User: Which surface of the target does this binder cover? The target is a DUF7674 family protein from Achromobacter, and the binder is a 65-residue minibinder.

Target: MMEVLRGFVNKFRQCEFIRCGLEDEVEYWGEDIPVMLLFARIGREIVENFDKTPLETRRWIFSLIEEGMSDPDLNLQNHVATGLLEALDGSMKRDGYAMGDEISCQLGKQSQEYLVEWQKWSN

Starting binder: MTEAERQERLKGLLFRLSRAPEDADPDEAVRVYNQVKELTTDEITIYTADSYVSAARFAARVAAQ

Folding the sequences together gives this model.
């Protein structure tokens, strides 16, 4: 169970800004870090670095997110949805952030459907 | 309380919260979330705790279907 979640998180380590963010979280919280914090950090790092991320890397990142949202493991879907996607959505909708529409265009169908539904009851 | 004590309690609360989605227990998640809000105003910490409440609700909805 935990191995699936950490395995998914580890796929993002190929991206340096995500790997550095994940390492910072583990350094602060220790090895017993709640895994949801790692998912949320991925979402925040994507937004913070989106403007300097090459298109091929963007496509790869968002295809991984969609793989998680489409995975038959419902616990993984849950963490991608409520951790990664909610953190991403919150970060990209902050005042003064210019690239929210472009991020929304990169999201896959399952991810977009989750965020539309989440927005209905988050307010 | 000292800042170190506050951070240790927050880590403990977030660890407890991380189990609530597996237990599909949104009421417990809300109780722990409220304790997190009593100890901190840090937006990222509160947002992460809220994500676990959402995850507990997600799990409970799936179990009911």
């Amino acid at each position: 169970m935990m191995e699936v979640l950490r395995g998914f998180v580890n796929k993002f380590r190929q991206c340096e800004f995500i790997r550095c963010g994940l390492e910072d979280e583990v350094e602060y919280w220790g090895e017993d870090i709640p895994v949801m914090l790692l998912f949320a950090r991925i979402g925040r790092e994507i937004v913070e670095n989106f403007d300097k991320t090459p298109l091929e890397t963007r496509r790869w990142i968002f295809s991984l997110i969609e793989e998680g949202m489409s995975d038959p493991d419902l616990n993984l879907q849950n963490h991608v949805a409520t951790g990664l996607l909610e953190a991403l959505d919150g970060s990209m909708k902050r005042d003064g952030y210019a690239m929210g529409d472009e991020i929304s265009c990169q999201l896959g169908k399952q991810s977009q459907e989750y965020l539309v539904e989440w927005q209905k009851w988050s307010n | 309380m000292t800042e170190a004590e506050r951070q240790e309690r927050l880590k403990g609360l977030l660890f407890r919260l991380s189990r609530a989605p597996e237990d599909a227990d949104p009421d417990e998640a809300v109780r722990v979330y409220n304790q997190v809000k009593e100890l901190t105003t840090d937006e990222i910490t509160i947002y992460t705790a809220d994500s676990y409440v959402s995850a507990a609700r997600f799990a409970a909805r799936v179990a009911a279907q």

Expert: It covers a mostly helical surface with a hydrophobic patch, W29, P34, M36 and L37, beside polar N78 and T82. Binder helix 3 makes most of the contacts, while L14 on helix 1 reaches target W29. The structures and effects described here all come from computation and have not been tested experimentally.

User: With the starting binder as the parent sequence, what does T48M+S54L do?

Expert: Predicted binding is weaker. Binder T48 rests against target L37, and S54 against target T82. Larger side chains may crowd these sites, but the design cannot be placed reliably enough to tell.

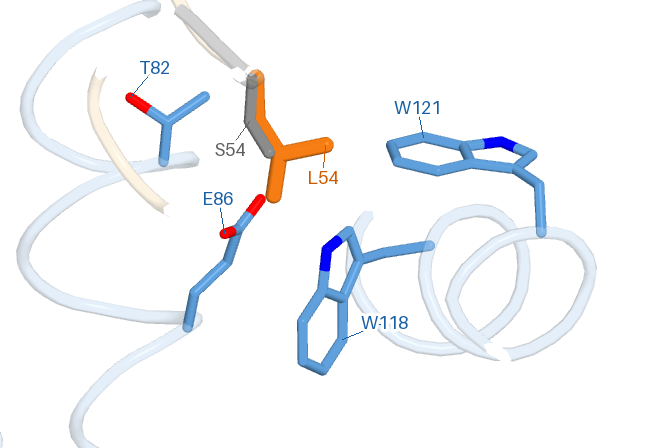
S54L laid onto the parent's pose, with the old side chain gray, the new one orange, and target T82, E86, W118 and W121 blue. Here and below, any dashes link polar atoms that lie close in one sampled model; only those that persist from model to model count as bonds in the text.

User: What about F15R?

Expert: Predicted affinity increases. On helix 1, F15 has no lasting contact, and arginine only grazes target D32. Elsewhere, binder P21 gains contact with target H79, and F58 with target T82, so the benefit may be indirect. F15R joins the parent sequence.

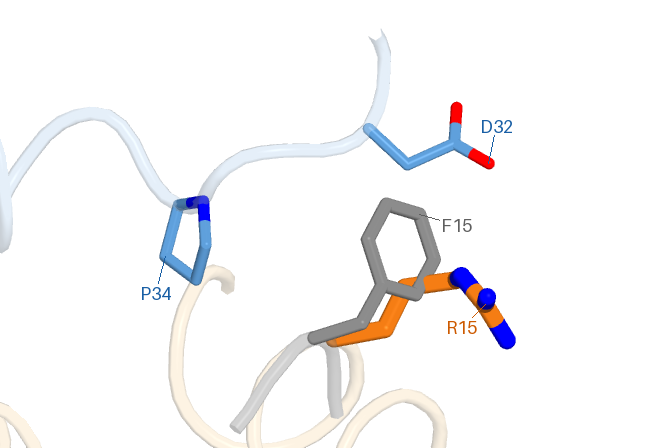
F15R beside target D32 and P34.

User: And Q7M+E22Q+I44V+F58V?

Expert: This design is expected to be a much weaker binder, and its placement is uncertain. Binder Q7 and E22 have no regular partners, but I44 lies against target L37 and R44, and F58 spans target N78, A81, T82 and Y114. The smaller valines probably give up some of that packing.

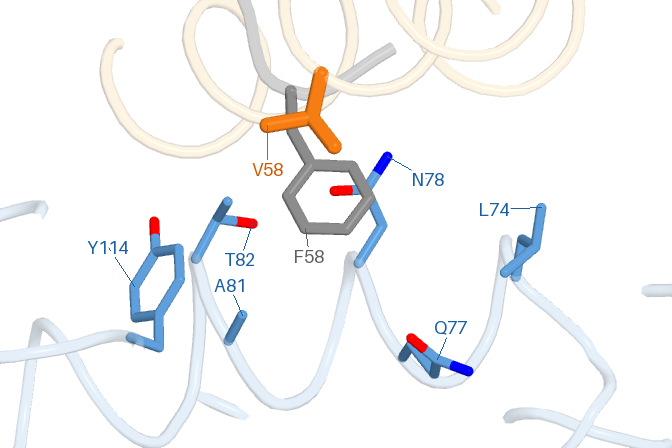
F58V with target N78, A81, T82 and Y114.

User: How does E22D+S51F fare?

Expert: Predicted affinity decreases sharply. Binder S51 sits against target M36 and hydrogen-bonds to the backbone of target T82. Phenylalanine cannot make that side-chain bond and may not fit, though there is no dependable bound structure to confirm this.

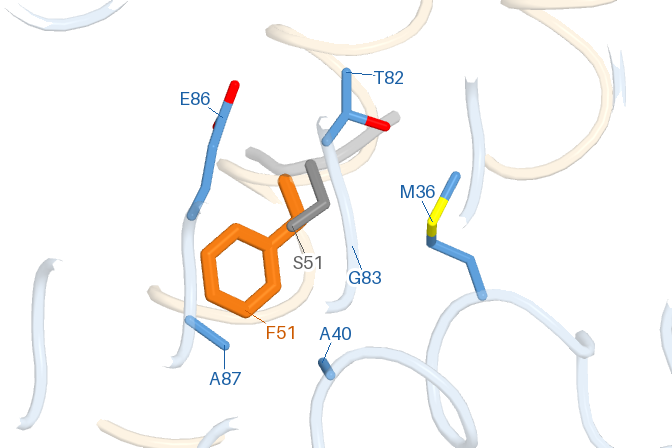
S51F among target M36, T82, G83 and E86.

User: What happens with S54Y+A55T+F58T+R61F?

Expert: Predicted binding is reduced. Binder Y54 keeps contact with target T82 but lacks serine's hydrogen bond to E86, while T55 still bonds to target N78. T58 loses the ring's broad packing, and F61 loses arginine's contact with target W121. The binder shifts, and new helix 1 contacts with target Y28, W29 and L37 apparently fail to compensate.

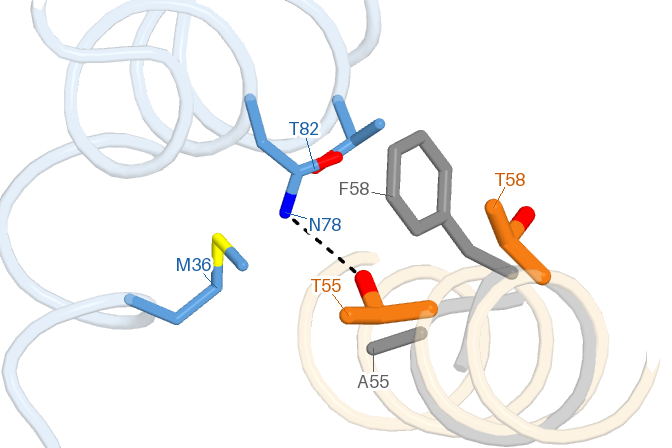
F58T and A55T near target M36, N78 and T82, with the old binder laid onto the new pose.

User: What about L14F+E22R+Y47D+Y52F?

Expert: Predicted binding is much stronger. Binder F14 keeps leucine's contact with target W29 and trades P34 for L37. F52 gives up tyrosine's hydrogen bond to the target M36 backbone and lies against M36 and L37. D47 forms a salt bridge with target R94 where tyrosine had no partner, and R22 stays off the interface. The binder repositions, bringing its Q7 and K11 into hydrogen bonds with target Y28.

Nonpolar rings plausibly suit the hydrophobic patch, but no single mutation can take the credit. This design becomes the parent sequence.

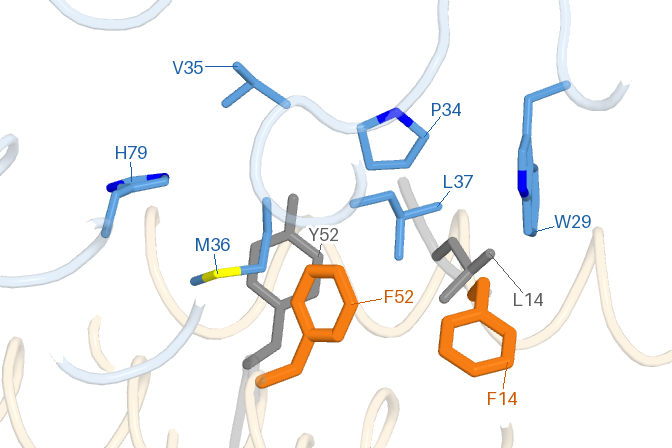
Y52F and L14F with target W29, P34, M36 and L37.

User: What does K11F+F58Y do?

Expert: Predicted affinity decreases greatly, and no reliable binding arrangement emerges. Binder K11 lies along target Y28 and W29 and bonds to the Y28 backbone, a bond that phenylalanine's side chain cannot make. Binder F58 meets target Q77, N78 and T82, where an added hydroxyl may not fit. Either mutation could be responsible.

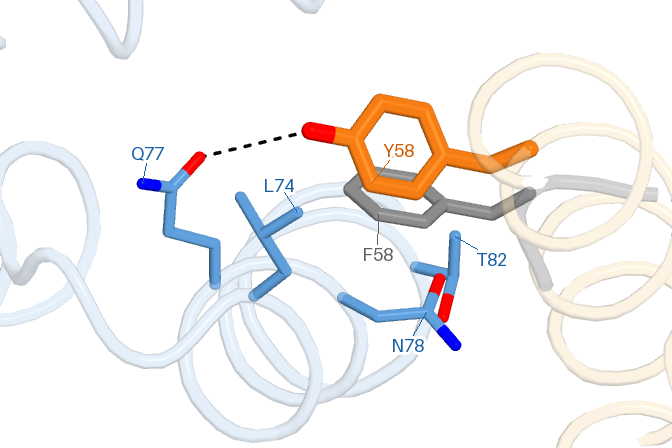
F58Y beside target L74, Q77, N78 and T82.

User: And R22D+Q35E+I44D+S51D?

Expert: Predicted binding is much weaker. Binder positions 22 and 35 remain off the interface. D44 exchanges isoleucine's packing against target R44 for a salt bridge with R94. D51 loses serine's bond to the target T82 backbone and puts a negative charge near target E86. Repulsion and lost contacts probably outweigh the new bridge.

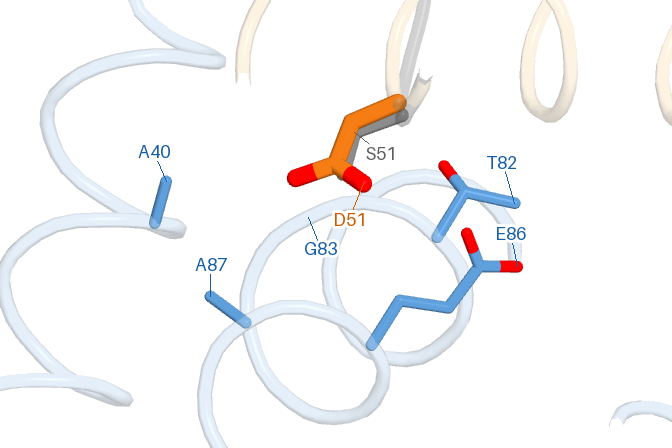
S51D with target T82, G83 and E86.

User: How does R15H+I44D+S51G+A55L compare?

Expert: It is expected to be a far weaker binder. H15 touches target D32 and P34 but loses arginine's salt bridge to D32 and bond to the W29 backbone. G51 loses the bond to target T82, and bulkier L55 meets target M36 and N78 without alanine's backbone hydrogen bond. Although D44 pairs with target R44, the binder shifts and loses contacts with target L74 and Q77, suggesting that helix 3 sits less well.

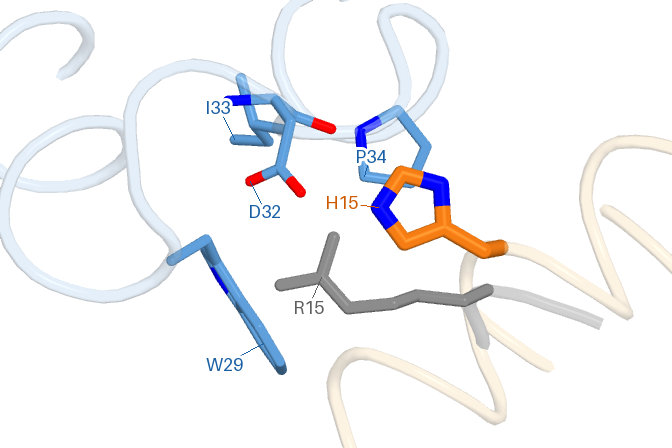
R15H near target W29, D32, I33 and P34.

User: What about Q7L+F58N?

Expert: Predicted binding is greatly reduced. Binder L7 replaces a hydrogen bond to target Y28 with packing against Y28 and W29. N58 bonds to target N78 but gives up the ring's coverage of Q77, N78 and T82. Some packing appears elsewhere, while binder K11 and R15 lose their bonds to the target backbone. The missing ring is a plausible cause, but helix 1 may contribute too.

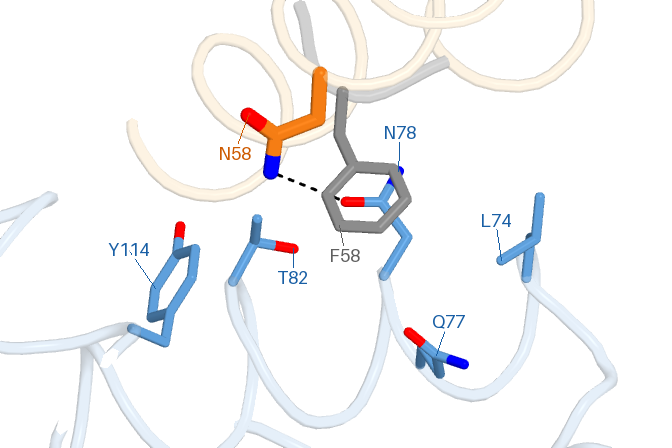
F58N with target Q77, N78 and T82.

User: What does P21I+D50G do?

Expert: Predicted binding is improved. Binder I21 reaches target M36, where proline had no stable contact. G50 removes a negative charge near target E86, and binder S51 gains a hydrogen bond to that glutamate, though F58 loses contact with target T82. Added hydrophobic packing and reduced repulsion could both help. Both mutations enter the parent sequence.

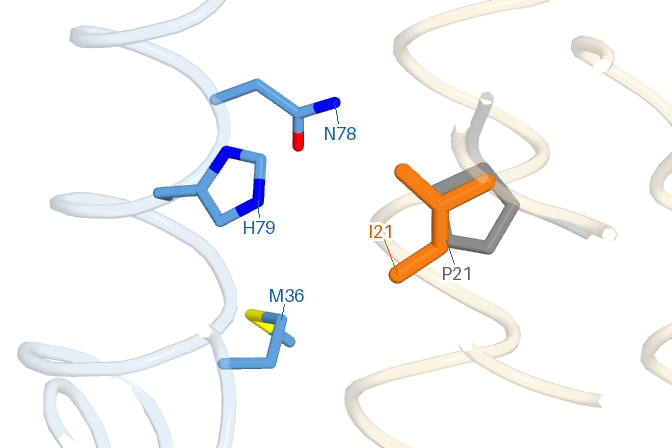
P21I beside target M36, N78 and H79.

User: And L10K+D47P?

Expert: Predicted affinity decreases steeply. Binder K10 rests on target W29, which leucine only brushed, and P47 touches target G90 in place of the salt bridge to R94. The binder moves: its Q7 and K11 leave target Y28, and K11 pairs with target D32, while binder E8 comes near that same negative charge. Proline may distort helix 3, though its effect is not isolated.

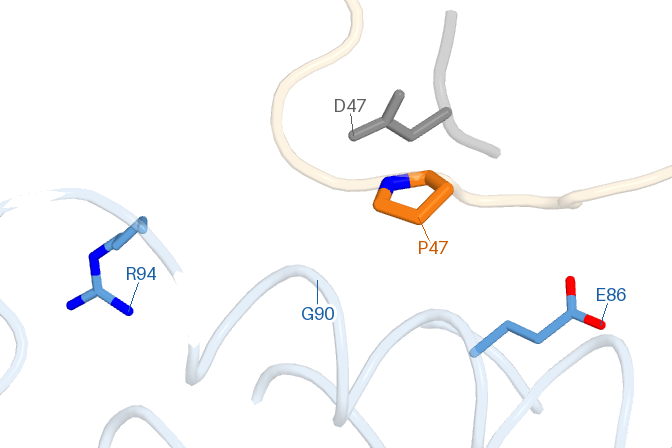
D47P with target E86, G90 and R94.

User: How does R15H+A55I fare?

Expert: Predicted binding is far weaker, with no trustworthy pose. In the parent sequence, R15 pairs with target D32, and A55 lies against target T82 while its backbone bonds to N78. Such a close approach may leave too little room for branched isoleucine, but histidine could also contribute.

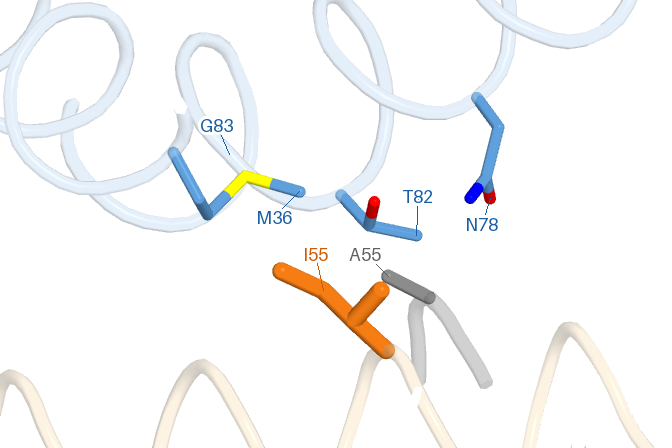
A55I among target M36, N78, T82 and G83.

User: What about R15L+A55S?

Expert: Predicted binding is essentially unchanged. Binder L15 exchanges the salt bridge for packing against target W29 and P34. S55 keeps alanine's contacts, touches target M36 and adds hydrogen bonds to N78 and T82. A small side chain seems to fit here, but the parent sequence stays as it is.

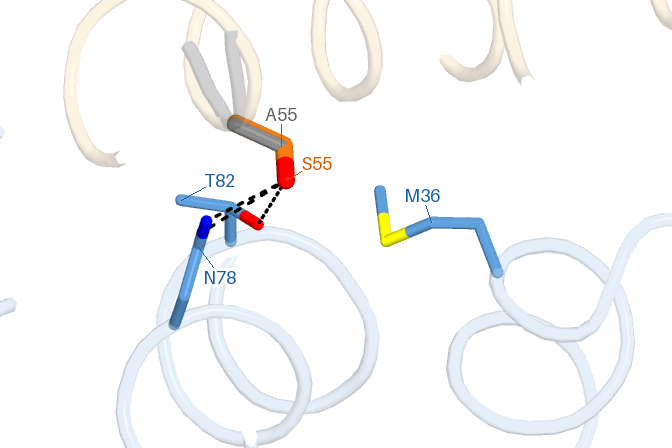
A55S with target M36, N78 and T82.

User: What does D47Q do?

Expert: Predicted affinity stays about the same. Glutamine loses the salt bridge to target R94 and only skims E86 and A87, so that bridge appears dispensable. Its loss alone is therefore unlikely to explain L10K+D47P. The parent sequence keeps D47.

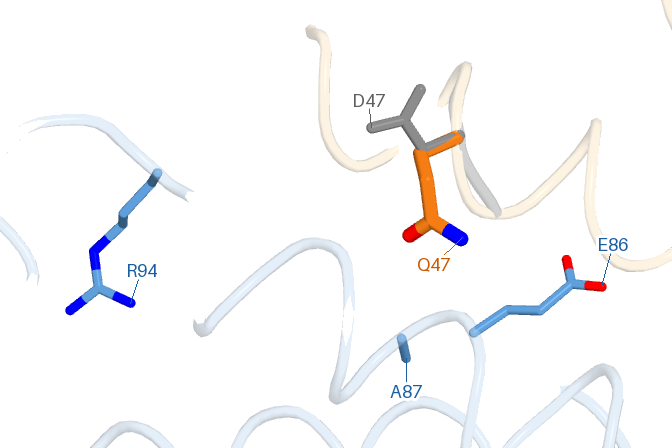
D47Q near target E86, A87 and R94.

User: And R15W?

Expert: Predicted binding is about level with that of the parent sequence, which keeps R15. Tryptophan lies against target D32 and P34 in place of the salt bridge, suggesting that this position does not need a positive charge.

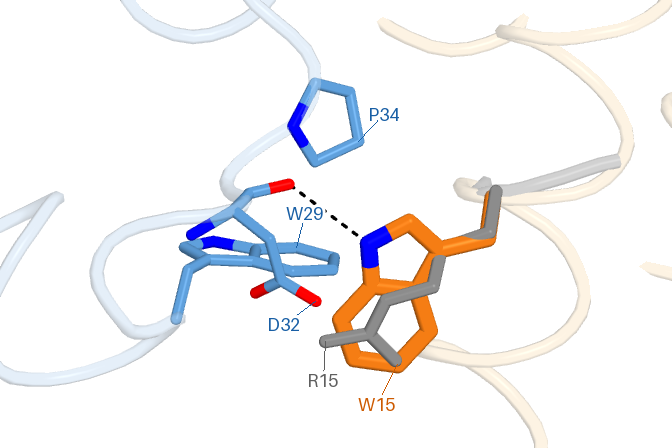
R15W beside target W29, D32 and P34.

User: Which design ranks highest overall?

Expert: The one carrying L14F+F15R+P21I+E22R+Y47D+D50G+Y52F. It is expected to be a much stronger binder than the start, and its interface is modelled with confidence.

Its sequence: MTEAERQERLKGLFRRLSRAIRDADPDEAVRVYNQVKELTTDEITIDTAGSFVSAARFAARVAAQ

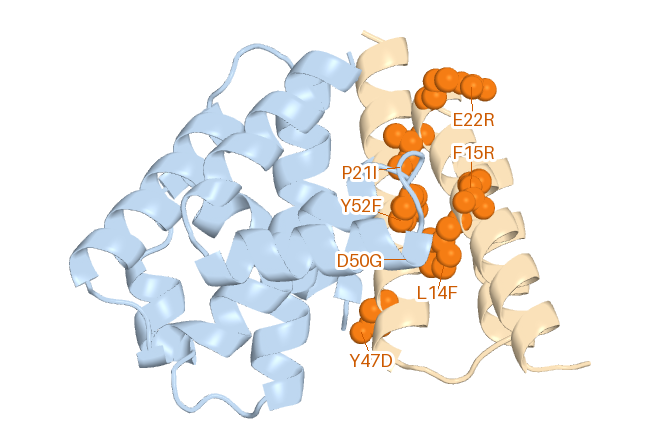
The whole final complex, with the target pale blue, the binder pale orange, and side chains that differ from the start as orange spheres.

User: What does this target want from a binder?

Expert: The predictions favor hydrophobic side chains, binder F14, I21 and F52, over target W29, P34, M36 and L37, with binder Q7 and K11 hydrogen-bonding to target Y28. Along helix 3, they favor I44 against target R44, serines at 51 and 54 beside target T82 and E86, alanine or serine at 55, and F58 against target Q77 and N78. Every design replacing binder I44, S51 or F58 has weaker predicted binding, although these preferences are inferred from combined mutations.

Binder positions 15 and 47 are more tolerant, and neither salt bridge appears essential. The predictions argue against negative charge at binder 50 or 51 near target E86, bulk at 51, 54 or 55, and proline at 47.